Nanobody substitutions at a strand and helix of an Acidovorax DUF3053 protein

An isoleucine on an exposed strand marked this site, offering its backbone for hydrogen bonding and its side chain to a hydrophobic patch beside a long helix. The target was a DUF3053 domain-containing protein from an unclassified Acidovorax, and the binder was a 112-residue nanobody. All structures and outcomes here were computed, not measured.

Target sequence: MSHTVFSRRQTLTRLGALALGSGLLLTGCSAEPKERKAFIAFLQTEVLGKSRRSMPLLNDKLRKELGGYAAHYEIITNFNQATNDKVMLKSMRELQFVRTLAGYRDKRESVKQALVEIPLAQANLEAELKKANEAKAALKQPEDLKKVYDPVYDRLVSAQARITLEMLPPMQRMMNIVLDLLALVENNPQQLSISGMQIEAKSQAMLDKVNALSKKAEAETATIERLEKELKQLFG

Starting nanobody: EVQLVESGGGLVQAGGSLRLSCVASGINIRYSAMAWYRQPPGNERDWVATIVRFAYAYADSVKGRFTVSRDNAKNTLYLQMNSLEPEDTATYYCWDRDNGIWGQGTLVTVSS

In silico complex, binder last:
């Protein structure tokens, strides 16, 4: 049984080898070592050697230079294209600069829409992560490439997805707390009024009702802040 | 261990202003229910103001004159006291409601 072929370029029968005789069939020149070296260099200089967010798309020239390794890179770019904007689309873009409870009141429909969008974004990210992981698991990569590819995959796919999936549930719970605070103010207009990021209460008893909601937010805030720090460390 | 240390008290004429500070350690003041109380000479402690993460409240006697605030970076609670009256004379205490911890107090004397 034919060995040997452990090499990625296993078989190439050359007509020149036939001219020399059948007993000396040689594999022809292979582009695989050049393509692999080009891919390693691309990952090192254009992805790892740039900002930690760097993920350039392949132009036609580079795609040709990478050969079959272009598909290895496209697992990463396809994942990011399929998940980009689907995690934090319309509602979160409308809410990203809101700094006051009055602002959240003015954008209440966006808060409610975020509660609809977050579970859908979570399901999409889980499905795309599964697809990317399965495609990666099917790859055959020599060790020199794996040492460079695996950290790129972790940064741009695995670690990013994990952090995002951990952040979505506490964000959803925070949106519910915002709605509860707005309802509390609106149900008690003689006792509570909005003042920027704060609520002014007419009594300590009414303040205590607001504080109960604040305590619900405490664990969620701590979790969100930790995950934001992890994301910052990931992308520098 | 939670500790609260008040400062900024002193003697001031009626109509004047003072700012009290309460430096906290052992807690993150950002998430705590913090309050100011005052104890006039010979009397019980009276509530002055409370601040929580998203809300604040004042006793009727100080509304419009006193402002409670905090600086989360310095882990410090403030009480800005304006238009002071002799009736504001008291020892002022910082209180961490969640842990039941009081500061040592700082004396404010308002002279007419």
């Amino acid at each position: 049984m034919s060995h040997t072929v452990f090499s990625r370029r296993q078989t190439l029968t050359r007509l020149g080898a036939l001219a020399l005789g059948s007993g000396l069939l040689l594999t022809g020149c292979s582009a695989e070592p050049k393509e692999r070296k080009a891919f390693i260099a691309f990952l090192q200089t254009e992805v790892l050697g740039k900002s930690r967010r760097s993920m350039p798309l392949l132009n036609d020239k580079l795609r040709k230079e990478l050969g079959g390794y272009a598909a290895h890179y496209e697992i990463i770019t396809n994942f990011n294209q399929a998940t980009n904007d689907k995690v934090m689309l319309k509602s979160m873009r409308e809410l990203q600069f809101v700094r006051t409870l009055a602002g959240y009141r003015d954008k209440r429909e966006s808060v409610k829409q975020a509660l609809v969008e977050i579970p859908l974004a979570q399901a999409n990210l889980e499905a795309e992560l599964k697809k990317a992981n399965e495609a990666k698991a099917a790859l055959k990569q020599p060790e020199d490439l794996k040492k460079v590819y695996d950290p790129v995959y972790d940064r741009l796919v695995s670690a990013q997805a994990r952090i995002t999936l951990e952040m979505l549930p506490p964000m959803q719970r925070m949106m519910n707390i915002v709605l509860d605070l707005l309802a509390l103010v609106e149900n008690n207009p003689q006792q509570l009024s909005i003042s920027g990021m704060q609520i002014e209460a007419k009594s300590q008893a009414m303040l205590d009702k607001v504080n109960a909601l604040s305590k619900k937010a405490e664990a969620e805030t701590a979790t969100i802040e930790r995950l934001e720090k992890e994301l910052k460390q990931l992308f520098g | 261990e939670v500790q609260l240390v008040e400062s900024g008290g002193g003697l001031v004429q009626a109509g004047g202003s003072l700012r009290l500070s309460c430096v906290a350690s052992g807690i993150n003041i950002r998430y705590s229910a913090m309050a100011w109380y005052r104890q006039p000479p010979g009397n019980e402690r009276d509530w002055v103001a409370t601040i929580v993460r998203f809300a604040y409240a004042y006793a009727d006697s100080v509304k419009g004159r006193f402002t409670v605030s905090r600086d989360n970076a310095k882990n410090t609670l403030y009480l800005q006291m304006n238009s002071l009256e002799p009736e504001d004379t008291a020892t002022y205490y910082c209180w961490d409601r969640d842990n039941g911890i009081w500061g040592q107090g700082t004396l404010v004397t308002v002279s007419s």

Numbering is sequential along each chain, not by an antibody scheme, so every residue above 112 is the target's. In the starting model, CDR2 paired with the target strand, F54 and Y56 making backbone hydrogen bonds to that isoleucine, I199. W47 and T50 bonded to Q204, while R97 and D98 of CDR3 formed salt bridges with D208 and K215. Each step began from the best design so far, the reference, and was compared with it.

The first step was F54->W/A55->L in CDR2. Besides pairing with I199, F54 had rested against S214, and A55 had sat on I199 and V210. The variant scored far below the reference and was dropped. It yielded no reliable model of the complex. Two larger side chains may have crowded the space between strand and helix, though neither could be blamed individually.

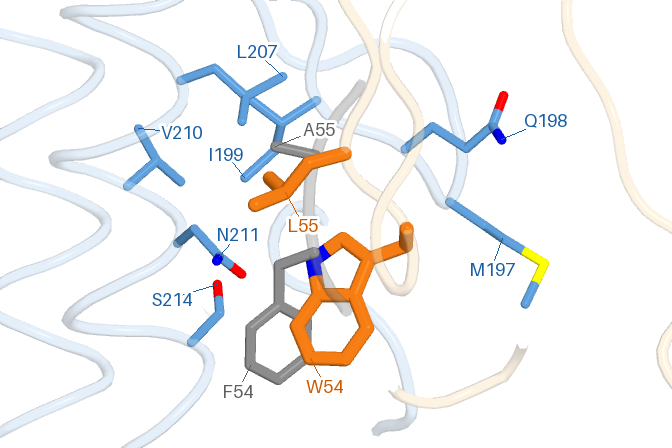
F54->W/A55->L near target I199, V210 and S214, with old side chains in gray, new ones in orange and target residues in blue. Each close-up shows one of several predicted models, with close polar atoms joined by dashes; the description keeps to bonds found in a majority of the models.

T50->R changed a CDR2 threonine that hydrogen bonded to Q204 and leaned on L207. This was predicted to be severely damaging, and T50 stayed. The nanobody could no longer be placed with confidence. A long, charged arginine was probably a poor match for a spot where a compact side chain served both a polar and a hydrophobic neighbor.

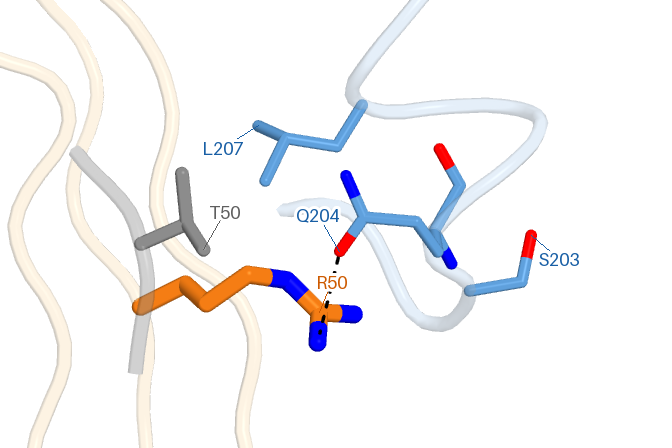
T50->R beside target S203, Q204 and L207.

I51->F enlarged the adjacent residue, which had only grazed Q198. It scored below the reference and was set aside. The ring did lie against Q198, and R53 and F54 gained packing with S214 and I199, respectively, but the salt bridge from D98 to K215 disappeared. The added bulk may have shifted the nanobody, tightening CDR2 at the expense of CDR3.

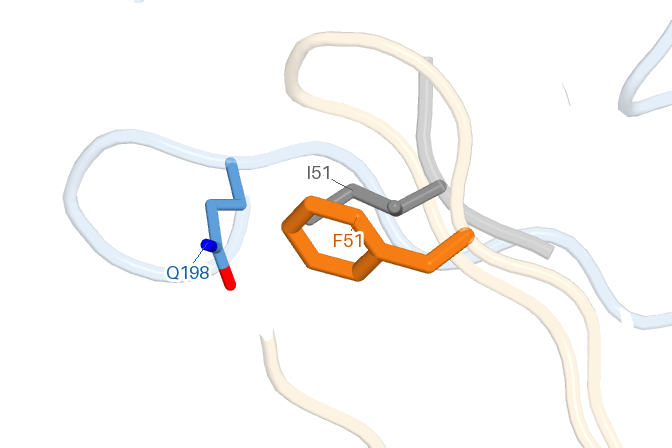
I51->F next to target Q198.

Next came R53->L, at a CDR2 arginine whose steady contact was a backbone hydrogen bond to Q198. The substitution was predicted to be strongly advantageous, and this design became the reference. Leucine preserved that bond and settled against S214. Around it, V52 gained a backbone hydrogen bond to Q198, and F54 gained one to S214 while also reaching A217. An uncharged, hydrophobic side chain apparently let the loop sit more closely along the small residues of this helical face.

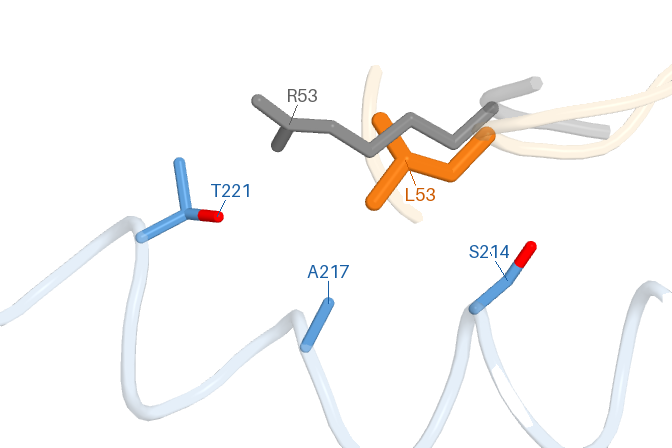
R53->L facing target S214, A217 and T221.

R30->K/V52->A altered two loops. In the reference, R30 of CDR1 formed a salt bridge with E225, and V52 lay against L207 and N211. The pair scored below the reference and was not kept. K30 found no lasting partner, and A52 held on to N211 and the Q198 bond but lost L207. Elsewhere, Y37 gained a hydrogen bond to Q204, while Y31 left T221 and K63 lost its bond to the K202 backbone. Shorter reach at either substituted position could have been responsible.

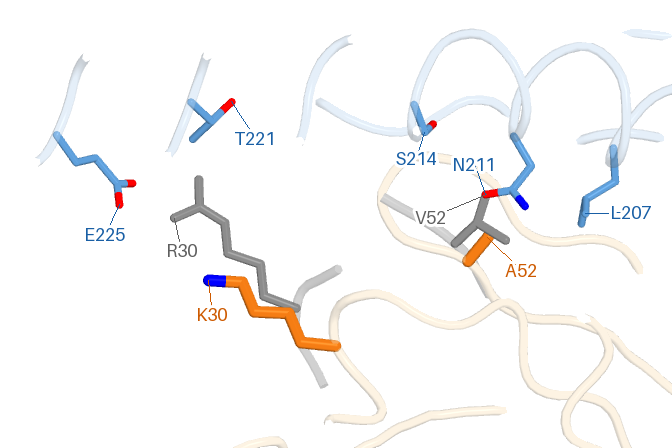
R30->K/V52->A with target L207, N211, T221 and E225.

R30->G/F54->L replaced the arginine paired with E225 and the ring that now touched L181, L213, S214 and A217. The combination was predicted to be damaging, so the reference stood. Glycine gave up the salt bridge. Leucine retained the backbone bonds and the packing with L181 and S214, but fell short of L213 and A217. This step could not separate the electrostatic loss from the hydrophobic one.

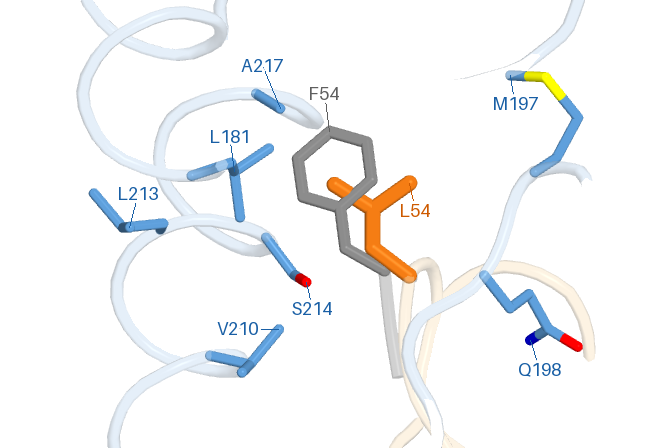
F54->L among target L181, L213, S214 and A217.

A55->K/A57->S exchanged two CDR2 alanines, the first nestled against I199, L207 and V210, the second against A201 and L207. It scored far below the reference and was discarded. No dependable binding arrangement emerged. Burying a charged lysine among hydrophobic side chains would be expected to cost a great deal, although the serine hydroxyl might also have contributed.

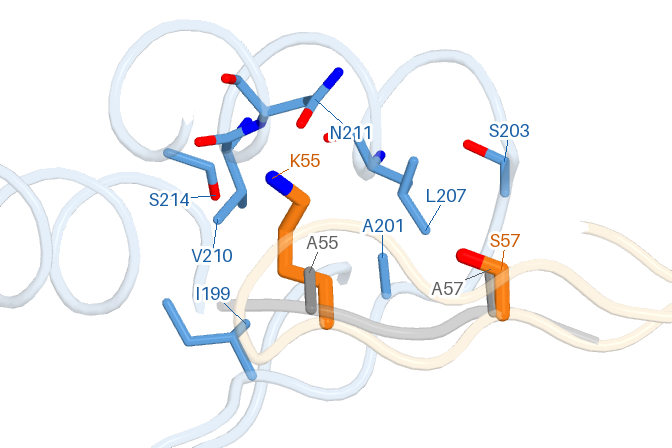
A55->K/A57->S, overlaid on the earlier design's pose, near target I199, A201, L207 and V210.

In I51->L/V52->Y, the old isoleucine had brushed Q198, while the valine had bonded to Q198 through its backbone and touched L207 and N211. The predicted effect was severely damaging, and neither substitution was retained. The complex was too uncertain to assign contacts. Tyrosine may have been too large for the valine's place against the helix, but it was not tested alone.

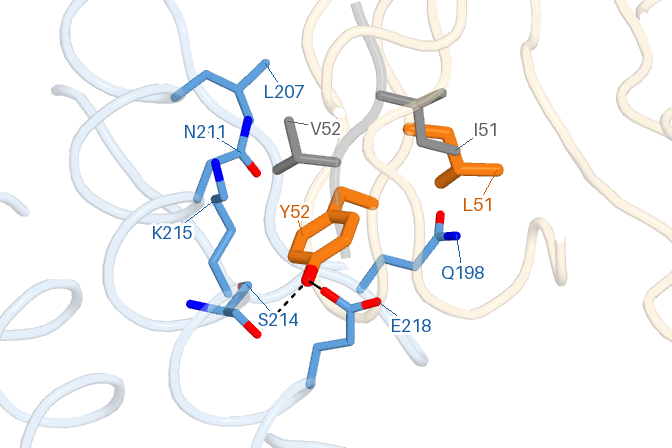
I51->L/V52->Y near target Q198, L207 and N211.

F54->L was then made by itself, removing the ring that spanned L181, L213, S214 and A217. It scored below the reference, which kept its phenylalanine. Again the backbone bonds survived while the L213 and A217 contacts vanished, so reduced coverage of the helix was the likely cost. The leucine was therefore enough to cause a drop in this background, even with R30 intact.

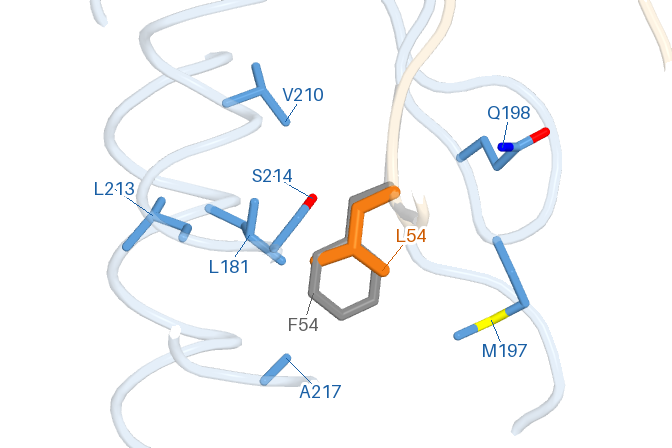
F54->L with target L181, V210, L213, S214 and A217.

A55->G removed the methyl group lying against I199, L207 and V210. This was predicted to be advantageous, and G55 joined L53 in the reference. Glycine only skimmed those residues and Q198, so the contacts alone did not explain the gain. It may have relieved crowding or freed the backbone to pair more comfortably with the strand. A tight space would also fit the results for the variants carrying leucine or lysine here.

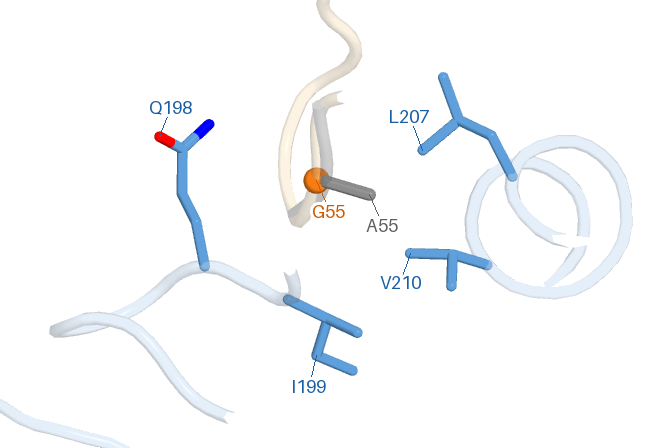
A55->G beside target Q198, I199, L207 and V210.

L53->Y/F54->L followed. At this point L53 touched S214, and F54 packed against L181, S214 and A217. The pair scored above the reference, and both were carried forward. Y53 stretched along S214, A217 and E218, hydrogen bonded to T221 and made a backbone bond to Q198. L54 kept L181, S214 and its backbone bonds, while Y31 lost contact with A222 and E225. Tyrosine plausibly covered the A217 surface that leucine vacated and added a polar anchor. Neither substitution was tried alone in this background, however, so the gain belonged to the pair.

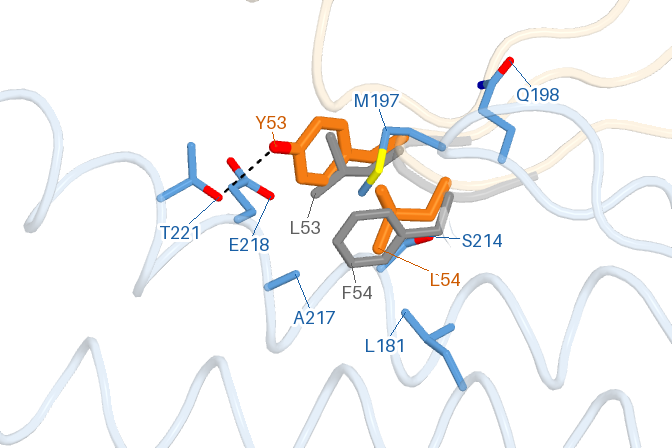
L53->Y/F54->L against target L181, S214, A217, E218 and T221.

M34->I changed a CDR1 residue that had no persistent contact with the target. It was predicted to be tolerated, scoring about level with the reference, and M34 remained. Isoleucine made no stable contact either, consistent with a conservative hydrophobic exchange away from the interface.

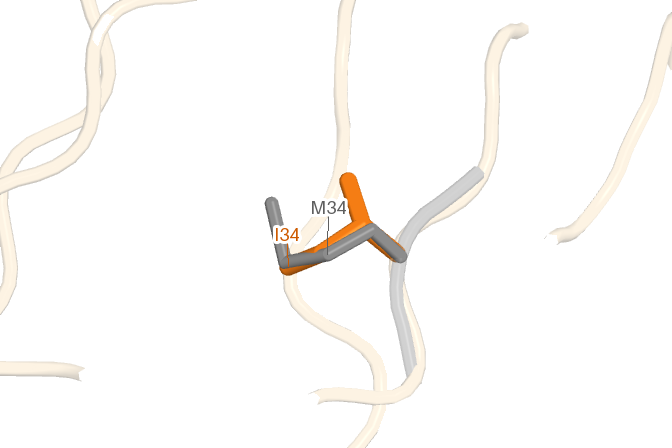
M34->I, with no target residue close enough to show.

V52->A trimmed the valine resting on L207 and N211, this time as a single substitution. The result scored far below the reference and was rejected. Alanine kept the backbone bond to Q198 but reached neither helix residue, and Y53 came away from S214. The branched valine seemed both to fill space against the helix and to brace its neighbor.

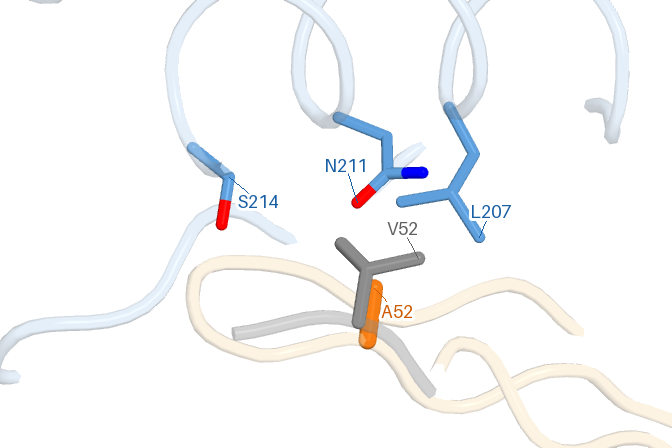
V52->A opposite target L207, N211 and S214.

T50->L/Y56->A replaced the threonine contacting Q204 and L207, together with a tyrosine that lay across S195, Q198 and E200 and hydrogen bonded to S195 and E200. The pair was predicted to be highly damaging and went no further. A56 retained only the backbone pairing with I199 and A201, and L50 touched Q204 and L207 without a hydrogen bond. The bonds from W47 to Q204 and from V52 to Q198 also went, although Y53, G55 and Y58 gained contacts. Stripping the tyrosine from the strand was a plausible cause, but its share could not be isolated.

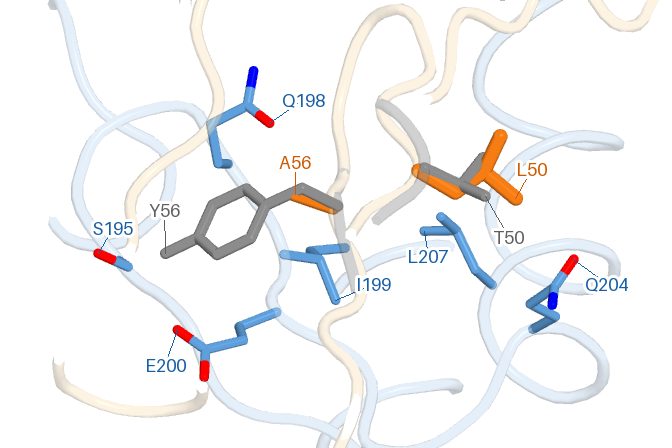
T50->L/Y56->A with target S195, Q198, E200, Q204 and L207.

R97->K swapped the CDR3 arginine that formed a salt bridge with D208. The variant scored on a par with the reference, which was left unchanged. Lysine preserved the bridge, though T50 lost its hydrogen bond to Q204. A positive charge appeared to serve here whichever residue supplied it.

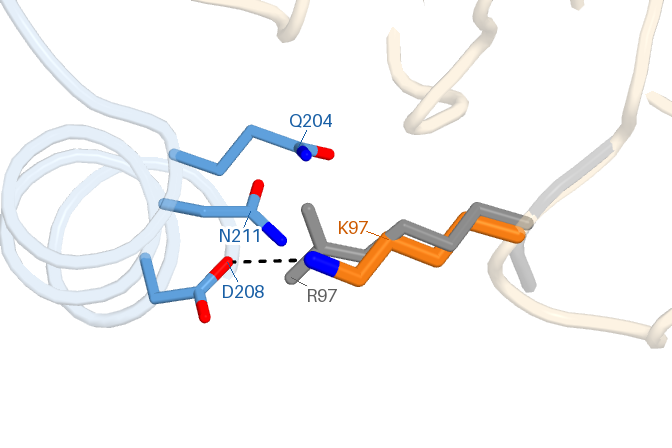
R97->K near target Q204, D208 and N211.

Y31->H/T50->W changed a CDR1 tyrosine that touched E218 and T221 and made a backbone bond to K215, along with the threonine at Q204 and L207. It scored below the reference and was not adopted. H31 packed and hydrogen bonded with E218 alone, while W50 spread over Q204, L207 and D208. W47 lost its bond to Q204, and both V52 and Y53 lost theirs to Q198. The bulky tryptophan may have nudged CDR2 out of position, though the histidine's lost contacts could also have mattered.

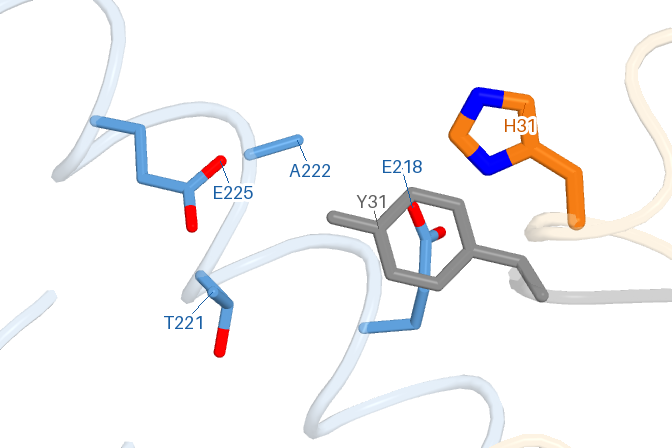
Y31->H alongside target E218, T221, A222 and E225.

The best design overall carried R53->Y/F54->L/A55->G. It scored far above the starting nanobody, and its interface was predicted with confidence.

Final nanobody: EVQLVESGGGLVQAGGSLRLSCVASGINIRYSAMAWYRQPPGNERDWVATIVYLGYAYADSVKGRFTVSRDNAKNTLYLQMNSLEPEDTATYYCWDRDNGIWGQGTLVTVSS

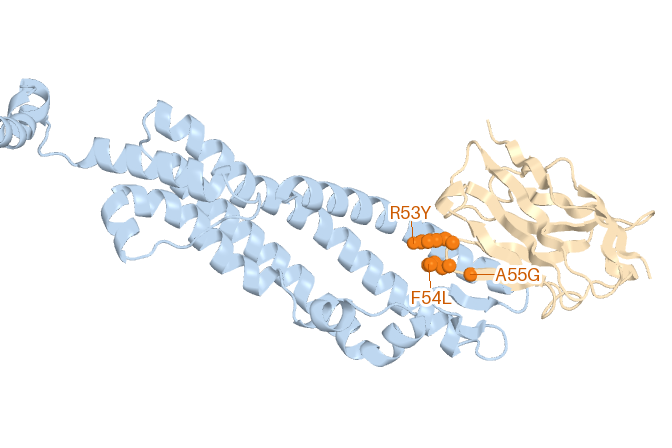
The whole final complex, with the target in pale blue, the nanobody in pale orange and side chains that differ from the start as orange spheres.

For this target, the predictions favored a CDR2 that paired its backbone with I199 and A201 while fitting closely against the helix. That meant a compact, branched valine at 52, an uncharged residue able to lie along the helix at 53, a hydrophobic side chain reaching L181 at 54, and glycine at 55. Phenylalanine was preferred at 54 beside L53, whereas leucine served in the company of Y53 and G55. The best models also kept Y56 across the strand, a small A57, and W47 and T50 at Q204. Around the rim, R30, K63, R97 and D98 met opposite charges on E225, E200, D208 and K215, with lysine tolerated at 97. The predictions disfavored arginine at 50, phenylalanine at 51 and alanine at 52. Less directly, through paired substitutions, they also argued against bulk at 50 or 52, bulk or charge at 55, and removing the ring at 56.